# Design review: a nanobody against a Nostocales WD40 repeat protein

The target was a WD40 repeat domain-containing protein from Nostocales, possibly a single domain of it.

Target sequence: MVNSVAFSNDGRMLASGSYDKTIKLWEVATGKEICTLSHFAQVHSIAFSPDGNWLAAGDDRGNIKIWRRS

Starting nanobody: QVQLQESGGGLVQAGGSLRLSCAASGSTSSIIFTGWYRQAPGKEREQVAGITSRGRTFYADSVKGRFTISRDNDTVYLQMNSLKPEDTAVYYCAAIAVSRYRDGSVRFYWGQGTQVTVSS

Computed backbone of the complex, before any changes:
Amino acid sequence: MVNSVAFSNDGRMLASGSYDKTIKLWEVATGKEICTLSHFAQVHSIAFSPDGNWLAAGDDRGNIKIWRRS
Amino acid sequence: QVQLQESGGGLVQAGGSLRLSCAASGSTSSIIFTGWYRQAPGKEREQVAGITSRGRTFYADSVKGRFTISRDNDTVYLQMNSLKPEDTAVYYCAAIAVSRYRDGSVRFYWGQGTQVTVSS
Repeated sequence: MVNSVAFSNDGRMLASGSYDKTIKLWEVATGKEICTLSHFAQVHSIAFSPDGNWLAAGDDRGNIKIWRRS
Repeated sequence: QVQLQESGGGLVQAGGSLRLSCAASGSTSSIIFTGWYRQAPGKEREQVAGITSRGRTFYADSVKGRFTISRDNDTVYLQMNSLKPEDTAVYYCAAIAVSRYRDGSVRFYWGQGTQVTVSS
């Protein structure tokens, strides 16, 4: 079940968080899934940095995990 | 399921205007984003504009100031002003929806496209 979605500032990326403790990244122009990220628990909040280089996600246990584009 | 029906394409002189419409039907409350995309011959499909269900808008740099995306209920519009020959393309409507099923899937839906031709 998808709990949360967030778009990057430029609208090119979509992040979706799920009850299965995953976050999926999507390329909006193509509809293709780019990757799947793991979180410690059910994801209920997601945000991109303004430049789109960082993604932050919070779970229902209060944990925060941050990813950077390499 | 979401179905998208596009209209408003056609032939127009450079400097002219067109308004594209994308009417959505089906499970439209699940839509979180609707966008316009275009594909010119020999080129890859590119995003032109988009609007989220909360009203946030996005534009390609090449159309900023000339194109305006808007939504009225289940219909999304693209107002295209100051058209140039390089705007000639097939324009596609696409929608992103979040499924209410237990798997919570994200689904992408595409229209069949409408031709826009801008003559010089």

The site combined hydrophobic strand residues (V5, F7, L14, W26) with loops around V2, N9 to G11, and V28 to G31. The nanobody set CDR1 against target F7 and its neighbours, CDR2 against F7 and the N9 loop, and CDR3 across V2, L14, W26 and V28.

Numbering is sequential along each chain and follows no antibody scheme. All structures were predicted, and every binding outcome was computed from them rather than measured.

## Round 1: T52Y + F108V

T52Y + F108V scored below the starting design. Binder T52 in CDR2 had rested against target F7, and F108 in CDR3 had covered target W26, V28 and G31. The variant could not be placed reliably. Tyrosine may have crowded the first position, or valine underfilled the second.

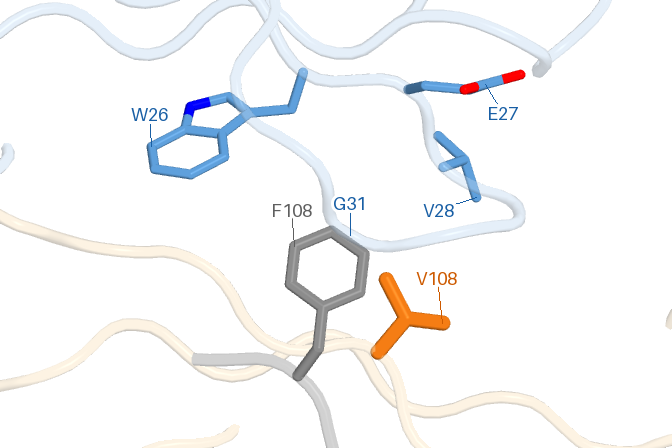
F108V beside target W26, V28 and G31, with the old side chain gray, the new one orange and target residues blue. Only one of the repeated predictions is pictured each time, with dashes for its possible hydrogen bonds; the discussion ignores those that don't recur across predictions.

## Round 2: R56D + V98F + G104Y + V106Y

Predicted affinity was lower with R56D + V98F + G104Y + V106Y. Binder R56 in CDR2 had hydrogen-bonded to target N9, while in CDR3, V98 met target V2, G104 grazed M1 and V2, and V106 met W26. No dependable pose emerged. An aspartate near target D10 or the added aromatic bulk could have been responsible.

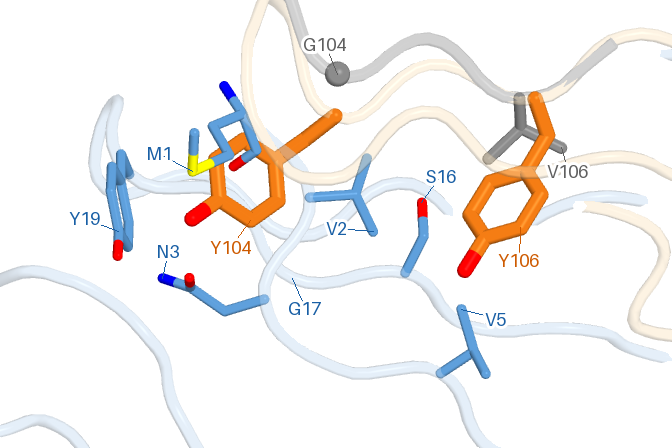
V106Y and G104Y laid onto the earlier pose, near target M1, V2, V5 and S16.

## Round 3: T52D + R56K + F58I + R102K

T52D + R56K + F58I + R102K gave a predicted loss. Binder F58 had lain along target N9, D10 and G11, whereas R102 in CDR3 only brushed M1. The new placement was uncertain, but CDR2 seemed the likelier cause: it lost a ring and an arginine and gained a charge beside hydrophobic target F7.

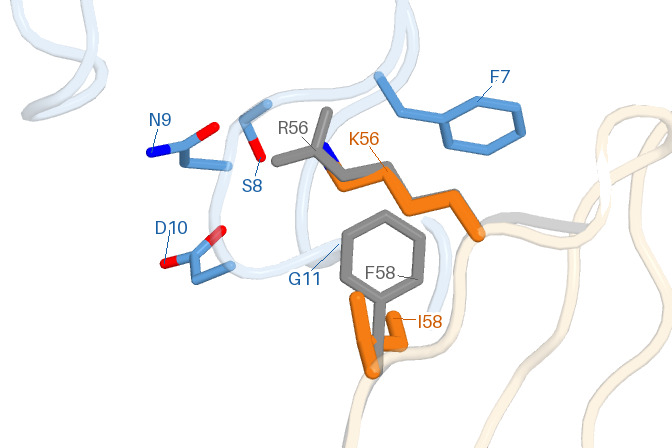
F58I and R56K laid onto the earlier pose, beside target F7 through G11.

## Round 4: I32L + F33L + I96V + G104N

I32L + F33L + I96V + G104N was expected to be a weaker binder than the start. In CDR1, I32 had contacted target V5, F7 and L14, and F33 had bridged F7 and V28. In CDR3, I96 had met target L14 and V28. Reshaping or shrinking these side chains may have loosened the hydrophobic centre, though no trustworthy pose showed how.

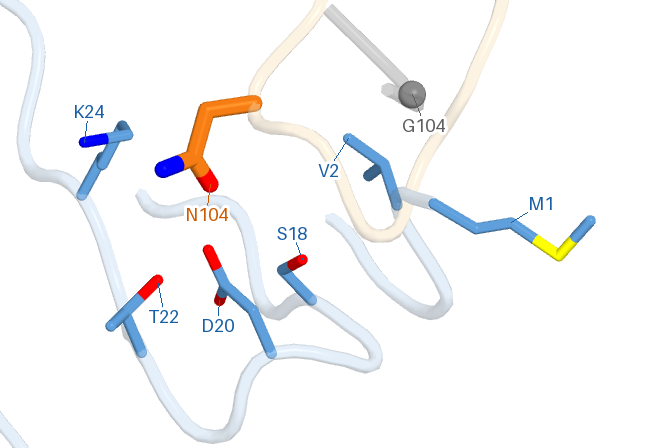
G104N laid onto the earlier pose, near target M1, V2, S18 and D20.

## Round 5: F58H + D103Y

F58H + D103Y scored below the start, and its binding position was unresolved. Histidine put a smaller, more polar ring where binder F58 had covered the target's N9 loop. Binder D103 in CDR3 had only skimmed target M1, but its replacement could also have contributed.

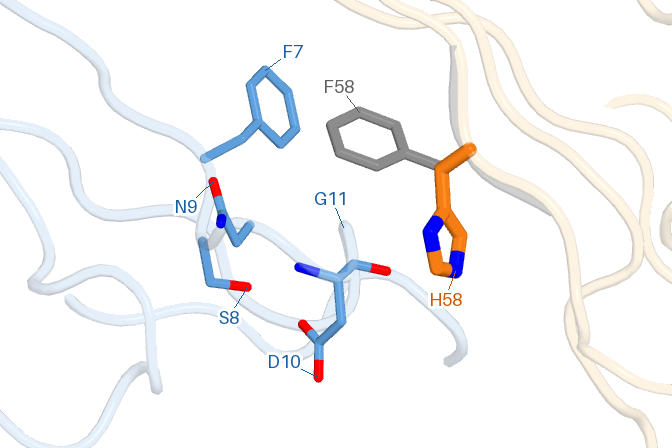
F58H laid onto the earlier pose, beside target F7 through G11.

## Round 6: F58S

F58S alone lowered predicted affinity. With serine replacing the ring that had lain on target N9, D10 and G11, the complex was no longer modelled with confidence. That loop, although polar, appeared to favor a broad, flat side chain over a small hydroxyl-bearing one.

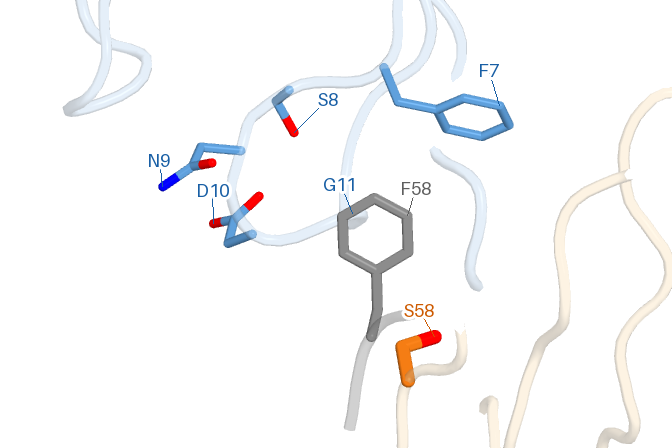
F58S beside target F7, N9, D10 and G11.

## Round 7: I96R + F108L

I96R + F108L was a predicted loss, leaving the start as the best design so far. Binder I96 and F108 had together covered target L14, W26, V28 and G31. Arginine probably suited this nonpolar patch poorly, and leucine offered less surface than phenylalanine, but the pose was too uncertain to tell.

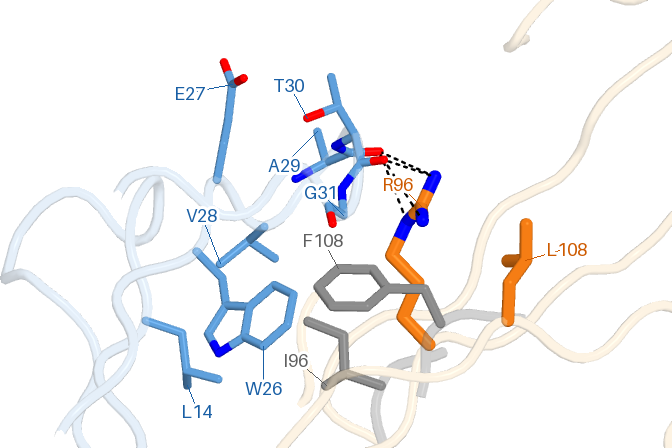
I96R and F108L near target L14, W26, V28 and G31.

## Round 8: R56Q + R100Y + V106P + F108W

R56Q + R100Y + V106P + F108W scored above the start, and all four substitutions were carried forward. In CDR3, W108 kept the phenylalanine's contacts, reached target L14 and hydrogen-bonded to the V28 backbone, as an indole NH can. Binder P106 added target L14 and S16 to its W26 contact, and Y100 met target M1 where arginine had no steady partner.

Binder F58 also gained target F7. Against this, Q56 gave up the hydrogen bonding to target N9, framework Y37 lost its bond to the V28 backbone, and I96 left V28. Broader CDR3 packing plausibly outweighed those losses, though no single substitution could be credited.

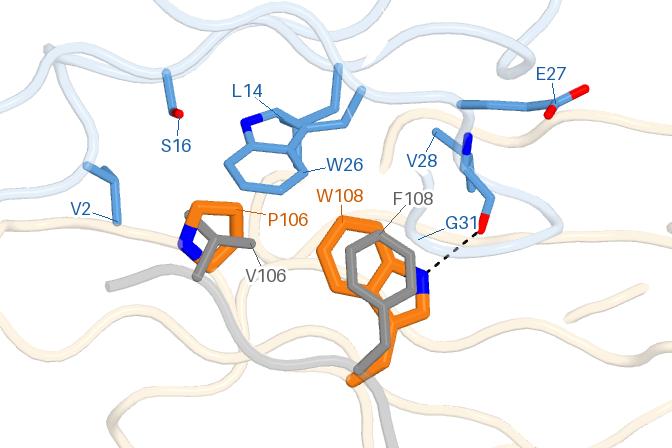
F108W and V106P near target L14, S16, W26 and V28.

## Round 9: F33Y

Predicted affinity was higher with F33Y, which joined the best design so far. This CDR1 ring lay against target F7 and V28 both before and after. The hydroxyl made no new hydrogen bond to the target, so the contacts did not explain the gain.

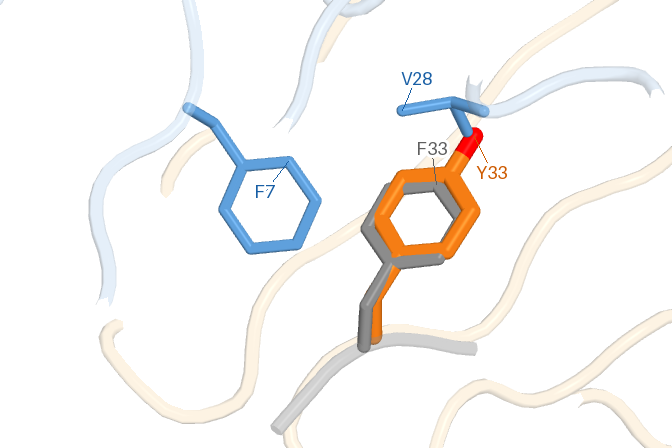
F33Y beside target F7 and V28.

## Round 10: F58L + P106I

F58L + P106I produced a large predicted loss and could not be positioned reliably. Leucine removed the flat ring from the target's N9 loop, while isoleucine replaced the proline seated on target L14, S16 and W26. Proline restricts the backbone, so CDR3 may also have lost a useful shape.

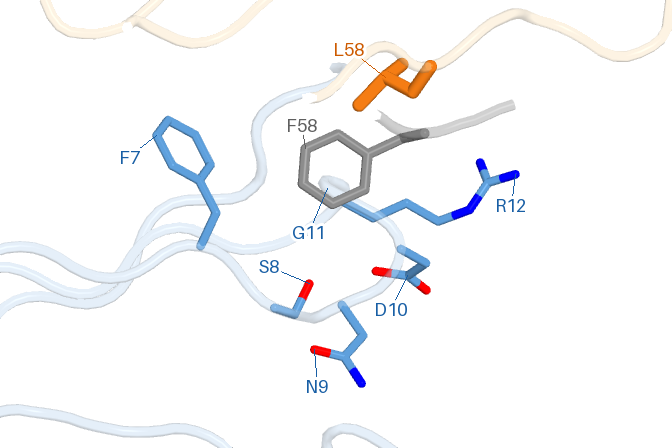
F58L beside target F7 through R12.

## Round 11: Y101K + G104V

Y101K + G104V was expected to be a stronger binder and became the best design so far. Neither CDR3 position had held a steady contact in the preceding best design. Now K101 grazed target M1, and V104 grazed M1 and V2. Binder D103 gained a main-chain hydrogen bond with the target's V2 backbone, suggesting that the benefit came through loop conformation.

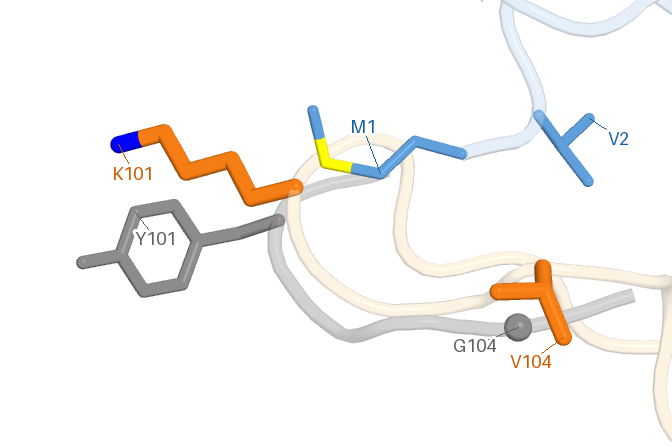
G104V and Y101K near target M1 and V2.

## Round 12: K101Y

The reversion K101Y left predicted affinity essentially unchanged, and lysine was retained. Either side chain made only glancing contact with target M1. This pointed to G104V as the main source of the previous round's gain.

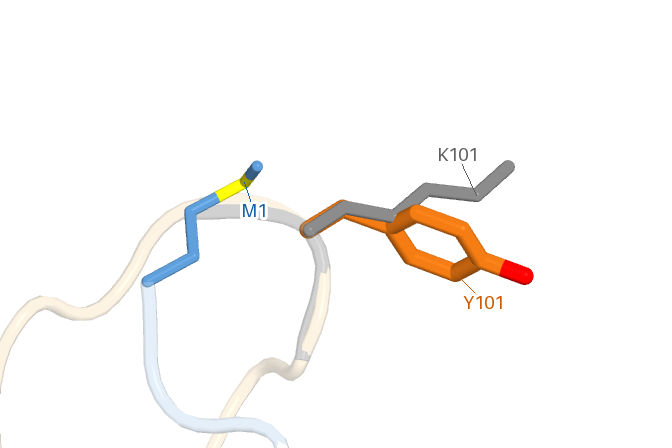
K101Y beside target M1.

## Round 13: Y33N + Y100K + R102G + D103N

Y33N + Y100K + R102G + D103N scored far below the best design so far. Binder N33 kept target F7 but lost V28. Binder Y100 had by then settled against target V2 and N3, whereas K100 only brushed M1. At binder position 102, a faint contact moved from target M1 to Y19.

Binder N103 hydrogen-bonded to target S18 and the Y19 backbone in place of the main-chain bond with V2. Framework Q47 lost a bond to the target's G11 backbone, and target L14 passed from binder I96 to I32. The new contacts apparently could not replace the aromatic packing and backbone pairing.

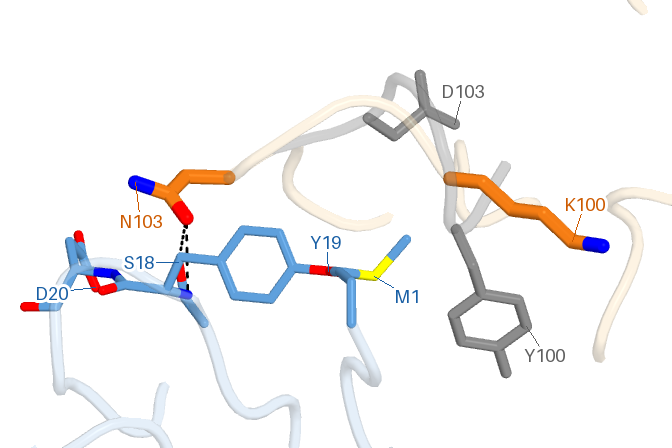
D103N and Y100K near target M1, S18 and Y19, with the old binder laid onto the new pose.

## Round 14: D103S + W108F

With D103S + W108F, predicted affinity was lower. Binder S103 preserved the main-chain bond with target V2. Binder F108 still met target W26 and G31 but lost L14 and the bond to the V28 backbone, although I96 regained V28. That made the missing indole the likelier cause, without isolating it.

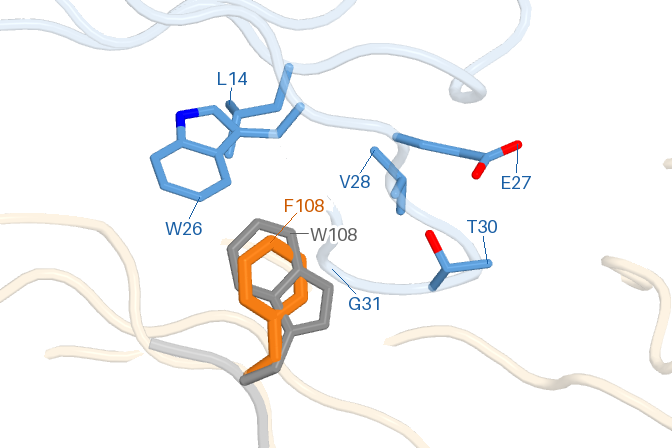
W108F near target L14, W26, V28 and G31.

## Round 15: I32F + S99E

I32F + S99E brought a predicted gain, and both were kept. In CDR1, I32 had been touching only target V5 and F7 at this stage, and the larger F32 also reached L14. CDR3 position 99 had no lasting target contact as either residue.

Nearby, binder Y100 spread onto target S4 and V5, and K101 formed a main-chain bond with V2, while I96 lost a contact with F7. Fuller hydrophobic packing by F32 was a plausible reason, but E99 may have helped indirectly.

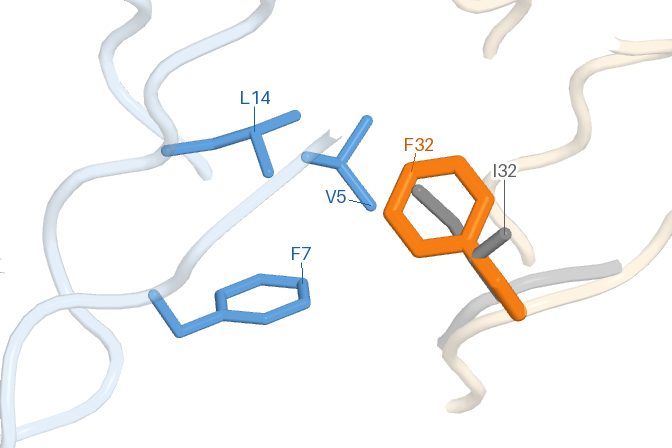
I32F beside target V5, F7 and L14.

## Round 16: W108I

W108I was expected to be a far weaker binder and was not kept. Binder W108 had spanned target L14, W26 and G31 while bonding to the V28 backbone. Isoleucine has neither that reach nor a side-chain donor, which probably explains why no convincing pose remained.

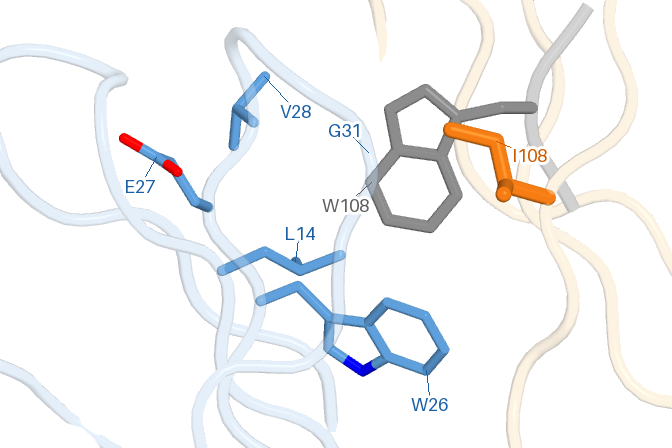
W108I near target L14, W26, V28 and G31.

## The resulting design

The overall best design came from round 15 and carried I32F + F33Y + R56Q + S99E + R100Y + Y101K + G104V + V106P + F108W. It scored far above the start, with a confidently predicted interface.

Final sequence: QVQLQESGGGLVQAGGSLRLSCAASGSTSSIFYTGWYRQAPGKEREQVAGITSRGQTFYADSVKGRFTISRDNDTVYLQMNSLKPEDTAVYYCAAIAVEYKRDVSPRWYWGQGTQVTVSS

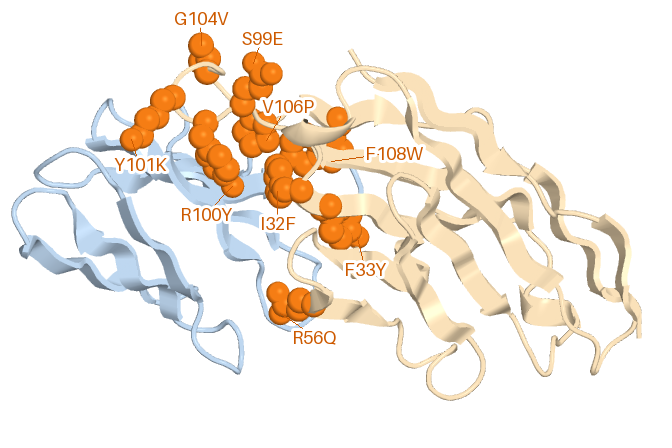
The whole final complex, with the target pale blue, the binder pale orange and side chains that differ from the start as orange spheres.

## What this target wants from a binder

The predictions favored broad aromatic cover of the target's hydrophobic strands. At binder position 108 they preferred tryptophan, which joined packing against target L14 and W26 to a hydrogen bond with the V28 backbone. At 58 they preferred phenylalanine, lying over target F7 and the N9 loop, and every variant that replaced it scored lower. Tyrosine outscored phenylalanine at 33, against target F7 and V28. Binder F32, Y100 and P106 extended the packing, though each arrived with other substitutions, and nonpolar I96 stayed on target L14.

Near the target's N-terminus, the favored CDR3 paired its backbone with target V2 through positions 101 and 103, probably helped by valine at 104. Binder K101 also hydrogen-bonded to target Y19 in the final model, while the original bonding from R56 to target N9 was not required.

The predictions argued most directly against a small polar residue at 58 or an aliphatic one at 108. With less certainty, since these changes came in groups, they also disfavored charges at 52 and 96, removing the rings at 33 and 100, and replacing P106.